# A nanobody interface on arsenate reductase

The target was an arsenate reductase from Alteromonadaceae, a member of an enzyme family that reduces arsenate to arsenite. The binding site centered on a helix near its C-terminus and extended to a helix near its N-terminus.

Target sequence: MSALRLYHNPRCSKSRQTLALLEQNNITVTPILYLQTGLTESEVLRLKKKLGVTSLLSMMRPKEAEFAAQKLTKASDEAALLAGLLAAPKLLERPILETEDAAAIGRPPEQVLAIIDQG

Starting nanobody: QVQLQESGGGLVQAGDSLRLSCAASGRIEDYNLMGWFRQAPGKEREFVAASGKINLYADSVKGRFTISRNNAKNTVYLQMNSLKPEDTAVYYCVALRFRRGGGRHSGNEDWYWGQGTQVTVSS

The predicted pose of the binder on its target:
């Protein structure tokens, strides 16, 4: 099994449910506590590519008050979205399971199982 | 759009075995996930098993249930051994596909559900 990373918020029920589901199946993941560590530009761009999204909005939480606090709108360009996400990591949608080749958002938690391959 | 039809449910006693089948109207290898969920009375639907290169199971069924597939027949199977009254539920075959041109995120997926087959385990 390749090394797996779970972008994890322990205060989020979907994030906890996703971690539990993976652990129940003996899938070892490294939890990334991004609210404590922050996010780097390279992490965000890697996740964007693996998720297959064309806009960072698809991996963000625009209903969060912090989105407007970062002066973001749904019309913001990618550079602005990136800067806002780096400044406010809570804007990242969670959880995100990252494998070597892919990523998926665990909403619902079972969705991450779609990218679990034995390689 | 795939159509899924389950069969093989029924009434059995604790300790018995059942084998569920799920016939798909299309190629099951075209889907990101093929598997089984179940819903007991008054509870939310819950994951049971998923078929892939490595098969995945809910903790409550691990060691008792075995998922398998036959791609040539577009069929997924769930062998259920050592059944318990707690396994009583409607069992749904499911398929998931992320839409082409989008990412693997909420809102960019299609979930396909069968009609369900009842499994009842008496003590």
């Amino acid at each position: 099994m390749s090394a797996l990373r779970l972008y994890h918020n322990p205060r989020c029920s979907k994030s906890r449910q996703t971690l539990a589901l993976l652990e129940q199946n003996n899938i070892t993941v490294t939890p990334i506590l991004y609210l404590q560590t922050g996010l780097t530009e390279s992490e965000v761009l890697r996740l964007k590519k693996k998720l297959g999204v064309t806009s960072l909005l698809s991996m963000m939480r625009p209903k969060e008050a912090e989105f407007a606090a970062q002066k973001l709108t749904k019309a913001s360009d990618e550079a602005a979205l990136l800067a806002g996400l780096l400044a406010a990591p809570k804007l990242l949608e969670r959880p995100i399971l990252e494998t070597e080749d892919a990523a998926a958002i665990g909403r619902p938690p079972e969705q991450v199982l779609a990218i679990i391959d034995q390689g | 759009q795939v159509q899924l039809q389950e069969s093989g449910g029924g009434l059995v006693q604790a300790g018995d075995s059942l084998r569920l089948s799920c016939a798909a109207s299309g190629r099951i290898e075209d889907y990101n996930l093929m598997g089984w969920f179940r819903q007991a009375p008054g509870k939310e639907r819950e994951f049971v098993a998923a078929s892939g290169k490595i098969n995945l199971y809910a903790d409550s069924v691990k060691g008792r249930f075995t998922i398998s597939r036959n791609n040539a027949k577009n069929t997924v199977y769930l062998q259920m051994n050592s059944l318990k009254p707690e396994d009583t539920a409607v069992y749904y075959c499911v398929a998931l596909r992320f839409r082409r041109g989008g990412g693997r995120h909420s809102g960019n997926e299609d979930w396909y559900w069968g009609q369900g087959t009842q499994v009842t385990v008496s003590s």

Residues are numbered sequentially along each chain, without an antibody numbering scheme. All structures and binding effects here were computed, and none should be taken as an experimental result.

At the start, the nanobody's framework residues F37 and F47 lay against target E110, with F47 also reaching L21 and L113. In CDR2, L56 touched target N25, L113 and I116. In CDR3, L96 and F98 met target Q111, W111 rested on P108, and residues 104 to 106 ran alongside target L51, I105 and R107.

Mutations always refer to the nanobody. Each design was made from, and compared with, the best one so far, called the baseline.

## The CDR2 and CDR3 loops

The first design combined K53R, G103S and S106G and was predicted to strengthen binding. R53 grazed target D117, where lysine had made no steady contact. Position 106 gave up target R107, and the backbones of S103 and G106 both hydrogen-bonded to target S58. The pose shifted, drawing R104 toward target S58 and K74 and F98 onto I115. No single mutation could be credited, and all three entered the baseline.

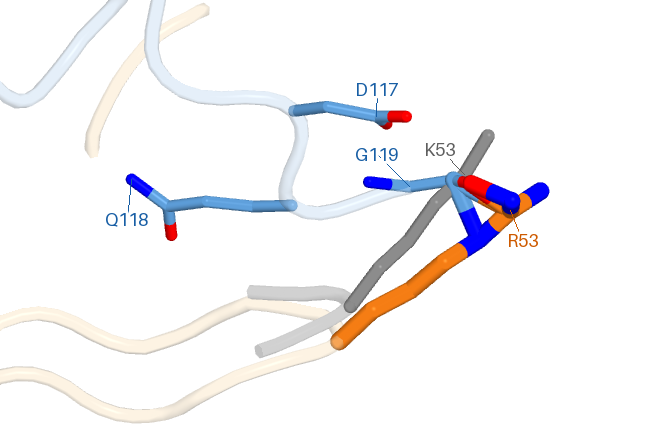
K53R near target D117, Q118 and G119, with the old side chain gray, the new one orange and target residues blue. Dashes in these pictures mark polar contacts in a single prediction; only those that persist from model to model count as bonds in the text.

Together, L56E, R104F and E109D were predicted to weaken binding sharply, and no reliable pose emerged. L56 had touched target L113, an unlikely partner for a charged glutamate. Phenylalanine could not reproduce R104's salt bridge to target E78, and aspartate shortened the side chain that had met Q111. Any of these could have contributed.

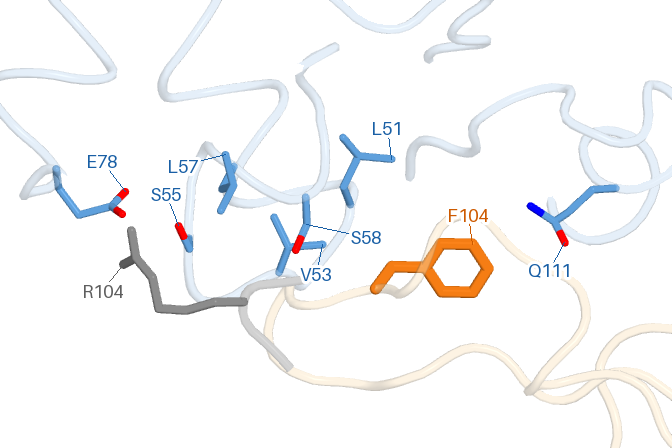
R104F, laid onto the earlier pose, near target S55, S58 and E78.

## CDR3 beside target Q111

F98Y alone brought a large predicted weakening of binding. F98 had nestled against target Q111, A114 and I115, whereas the tyrosine design could not be placed with confidence. Since tyrosine adds only a hydroxyl, this patch may have lacked the room or the polar partner to accept it.

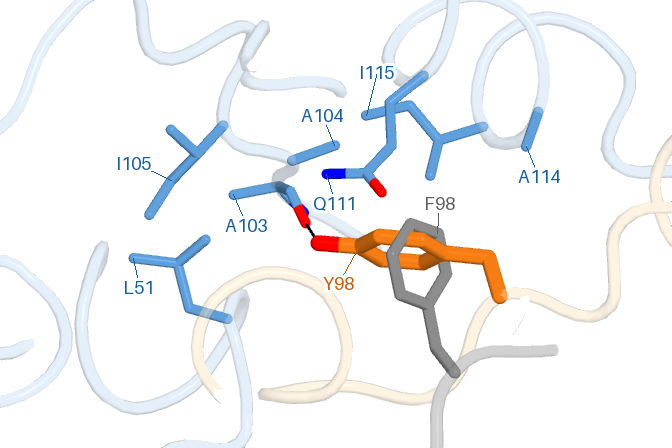
F98Y among target Q111, A114 and I115.

L96F was also predicted to weaken binding greatly. Leucine had lain against target Q111, and with phenylalanine the complex had no dependable pose. Both side chains are hydrophobic, so the ring's bulk and shape were the likelier difficulty.

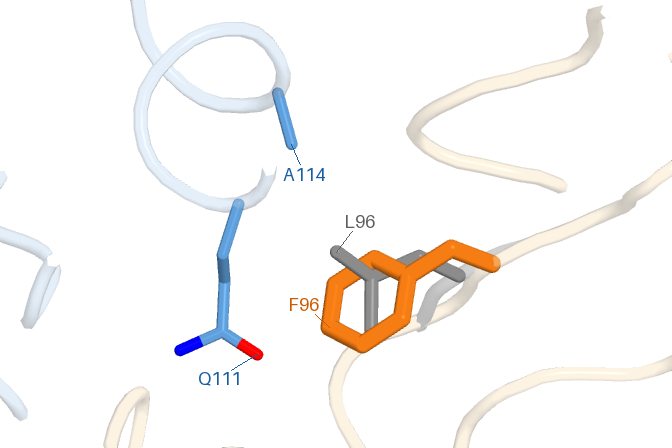
L96F beside target Q111 and A114.

With R53Y, F98N and R104H, predicted binding was far weaker. The design removed arginines near target D117 and E78 and put a small polar amide in place of the ring on A114 and I115. Without a trustworthy pose, these effects could not be separated.

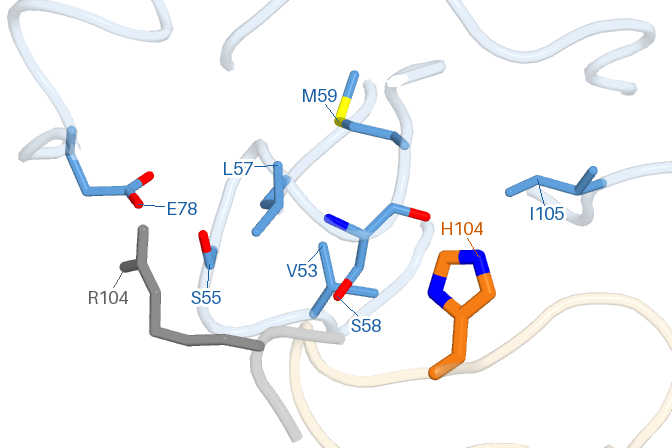
R104H, laid onto the earlier pose, near target S55, S58 and E78.

## Around CDR2 and the C-terminal helix

The combination R53T, Y57Q and G101T was predicted to weaken binding severely and gave no convincing pose. R53 had only grazed target D117, while Y57 and G101 had hydrogen-bonded through their backbones to target N25 and G52. Such bonds can survive a substitution, but a branched threonine in place of glycine may have changed the loop shape that presented them.

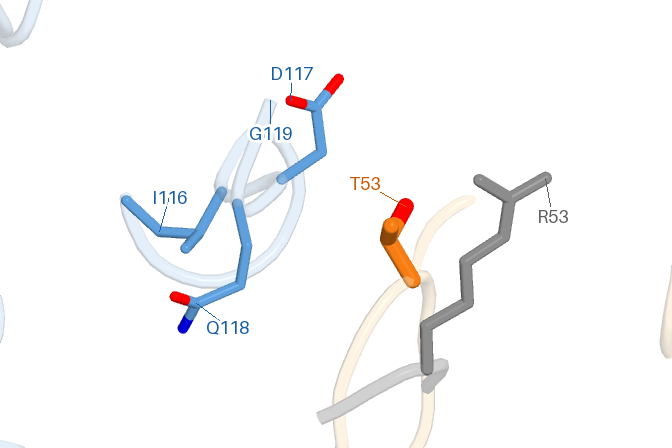
R53T near target I116, D117 and Q118.

F98V, made singly, was predicted to weaken binding substantially, leaving the pose uncertain. Valine kept the hydrophobic character but probably could not span target Q111, A114 and I115. Taken with F98Y, this suggested that position 98 needed both the reach and the nonpolar tip of phenylalanine.

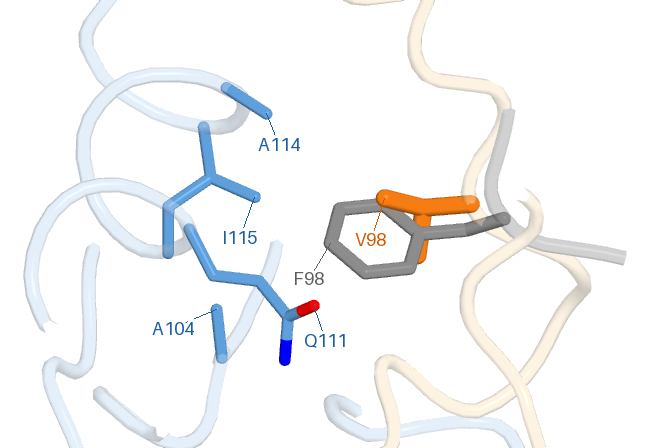
F98V, laid onto the earlier pose, beside target Q111, A114 and I115.

Much weaker binding was predicted for N32I, G52H and G102Q together. N32 and G102 had only brushed target A114 and T54, and the nanobody's G52 had no steady contact, so lost contacts explained little. Replacing the glycines may have crowded or stiffened the loops, though no reliable pose was available to show it.

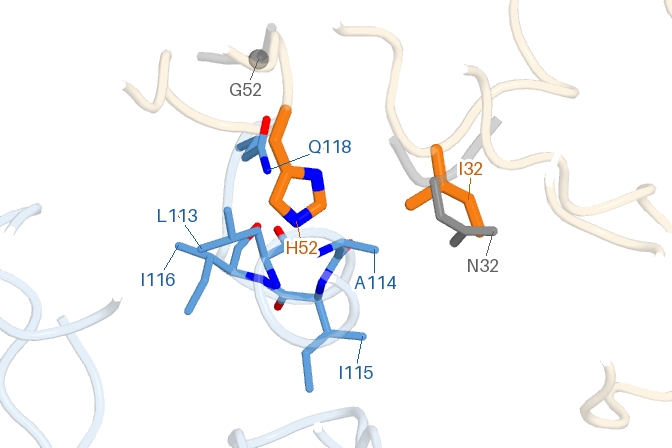
G52H and N32I, laid onto the earlier pose, near target L113, A114 and I116.

G52F, L96N and R99K were likewise predicted to weaken binding heavily, again without a settled pose. The design put another ring in place of glycine and a polar residue where leucine had met target Q111. The lysine kept the charge at position 99, which had scarcely touched the target, so the first two mutations seemed likelier causes.

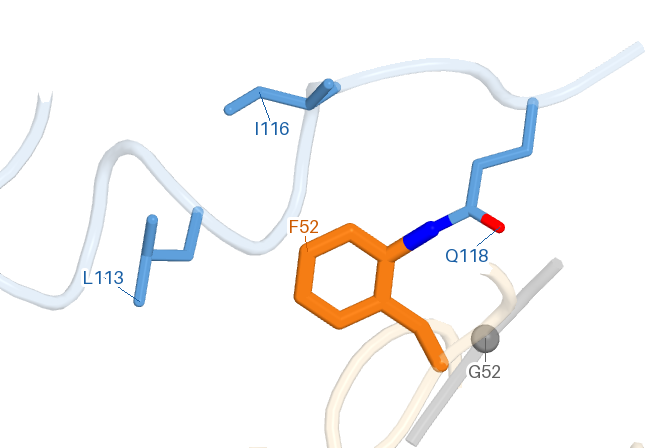
G52F near target L113, I116 and Q118.

L56F was predicted to strengthen binding greatly. In the baseline, leucine had contacted target N25 and L113; phenylalanine kept these and also reached I116, probably covering the hydrophobic patch more fully. As the pose shifted, R53 formed a salt bridge with target D117, I54 met Q118 and W111 met E110. F98 left target I115, and R104 lost its bonds to S58 and K74, which suggested that those contacts were dispensable. This design became the baseline.

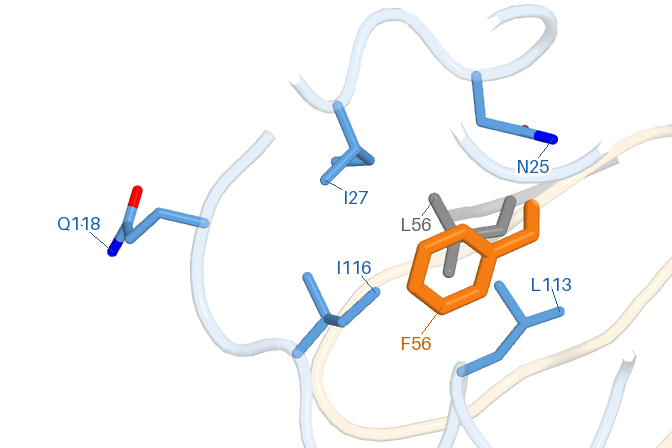
L56F among target N25, L113 and I116.

Adding R53Y, S103L and R104F was predicted to weaken binding. Tyrosine lay against target D117 and Q118 but could not keep the salt bridge, a plausible cause of the decline. L103 found no steady partner and F104 only skimmed target L51 and I105, so the added hydrophobic surface went largely unused. New contacts of N32 with target A114 and F98 with I115 did not compensate.

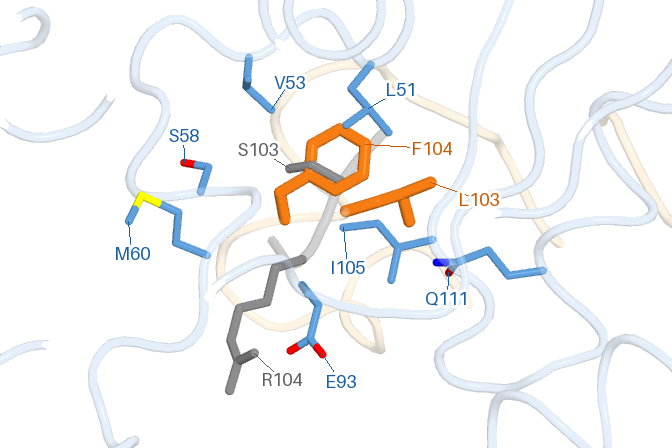
R104F and S103L near target L51, V53 and I105.

## CDR3 and its neighbors

R53K, R100T and G106K left predicted binding about the same. K53 stayed against target I116 and D117 without the salt bridge, while K106 formed one with target E93 and hydrogen-bonded to the backbone of M60. Position 100 had no steady contact either way. The gain and loss may have canceled, and the baseline was retained.

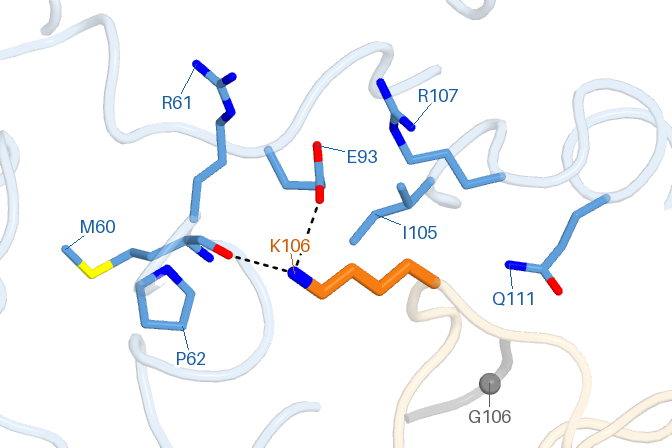
G106K near target M60, E93 and R107, with the old binder laid onto the new pose.

A design carrying D59E, F98T and G102L was predicted to weaken binding. E59 touched target Q24 as aspartate had, and position 102 remained marginal. The clearest change was that threonine lost F98's contacts with target Q111 and A114, in keeping with a need for a longer side chain there.

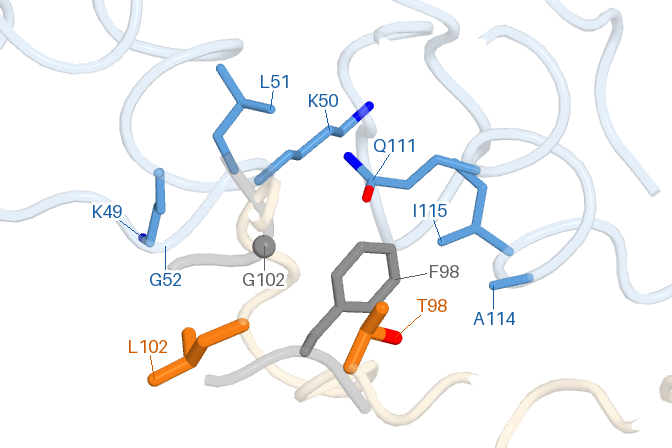
F98T and G102L near target L51, G52, Q111 and A114.

W111H by itself was predicted to weaken binding markedly. The nanobody's tryptophan had covered target P108, E110 and Q111 and hydrogen-bonded to Q111; histidine kept only P108. The smaller ring apparently could neither cover this surface nor place a polar group in the same spot.

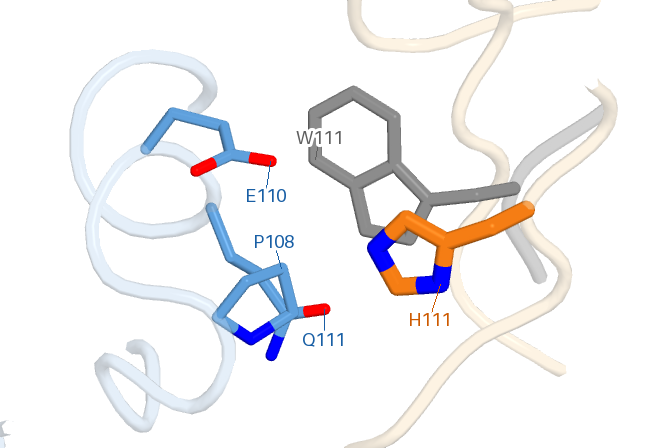
W111H against target P108, E110 and Q111.

N108R made essentially no difference to predicted binding and was not kept. Neither side chain contacted the target steadily, so the added charge had no evident partner. A new contact between R104 and target L51 brought no clear benefit.

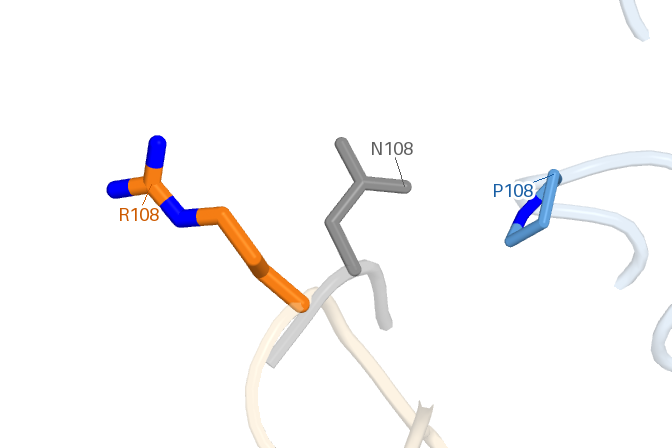
N108R near target P108.

Predicted binding was similarly unchanged by N32D, and the baseline stood. Both asparagine and aspartate only brushed target A114, probably too lightly for the charge to matter.

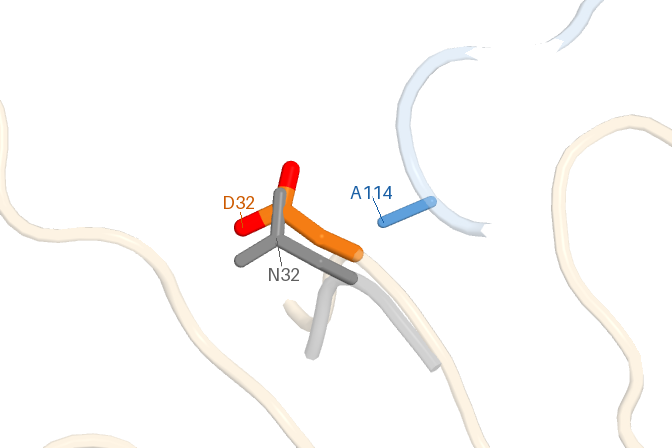
N32D beside target A114.

L96Q, F98T and G107Y were jointly predicted to weaken binding by a wide margin. Q96 hydrogen-bonded to target Q111, and Y107 settled against target R107 and P108. However, T98 again made no steady contact, and W111 lost target E110. The new interactions seemed a poor exchange for the close fit along the helix.

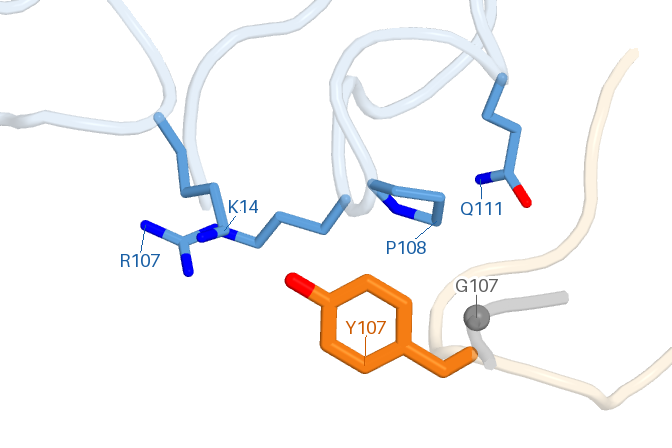
G107Y near target R107, P108 and Q111.

For L33M, L96I and F98V, the prediction was much weaker binding. M33 preserved leucine's contacts with target L113 and A114, but I96 and V98 both left Q111, with I96 grazing A114 and V98 moving to I115. The pose shifted, and N108 gained a hydrogen bond to the backbone of target L51. All three replacements were hydrophobic, which suggested that shape mattered as well.

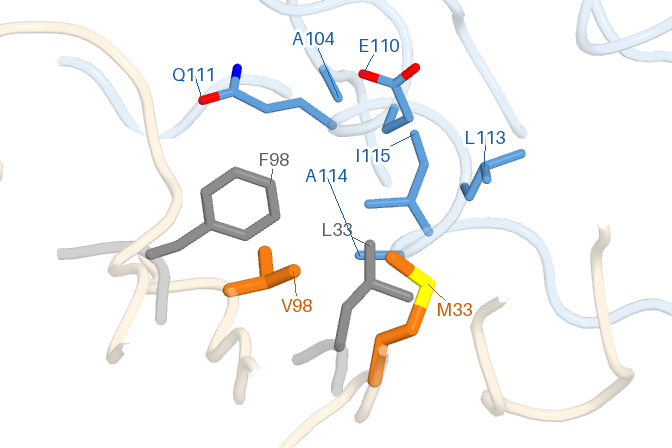
L33M and F98V near target Q111, L113, A114 and I115.

## The complete interface

The best design overall carried K53R, L56F, G103S and S106G. It had a confidently modeled interface and was predicted to bind far more strongly than the starting nanobody.

Final sequence: QVQLQESGGGLVQAGDSLRLSCAASGRIEDYNLMGWFRQAPGKEREFVAASGRINFYADSVKGRFTISRNNAKNTVYLQMNSLKPEDTAVYYCVALRFRRGGSRHGGNEDWYWGQGTQVTVSS

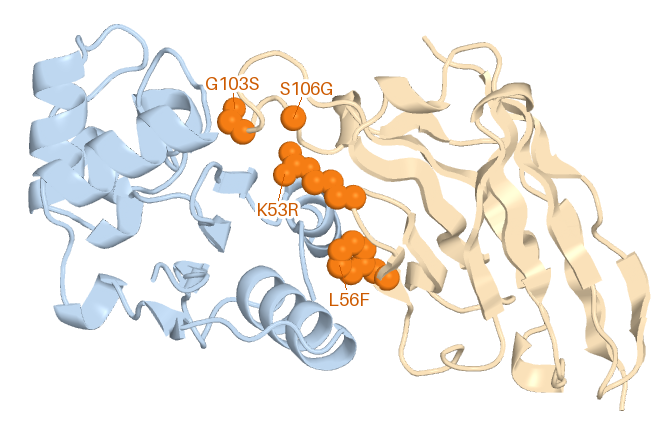
The final complex, with the target pale blue, the nanobody pale orange and side chains that differ from the start as orange spheres.

The predictions favored close coverage of the target from P108 to I116. The clearest single-mutation evidence supported phenylalanine at nanobody position 56 against target N25, L113 and I116; leucine at 96 against Q111; phenylalanine at 98 against Q111 and A114; and tryptophan at 111 across P108, E110 and Q111.

Around this core, the nanobody's L33, F37 and F47 supplied hydrophobic packing, and Y57, D59 and K62 met target Q24 and N25, though none was tested alone. Arginine at 53 suited the acidic target D117, but its contribution was never isolated. Positions 32 and 108 accepted the polar substitutions made singly, without predicted gain.

The predictions argued against a ring at 96, a hydroxylated ring or short side chain at 98, and a smaller ring at 111. Bulky replacements for the nanobody's G52 also fared badly, though only in combinations. Overall, they favored side chains shaped to the C-terminal helix, and new hydrogen bonds did not make up for losing that fit.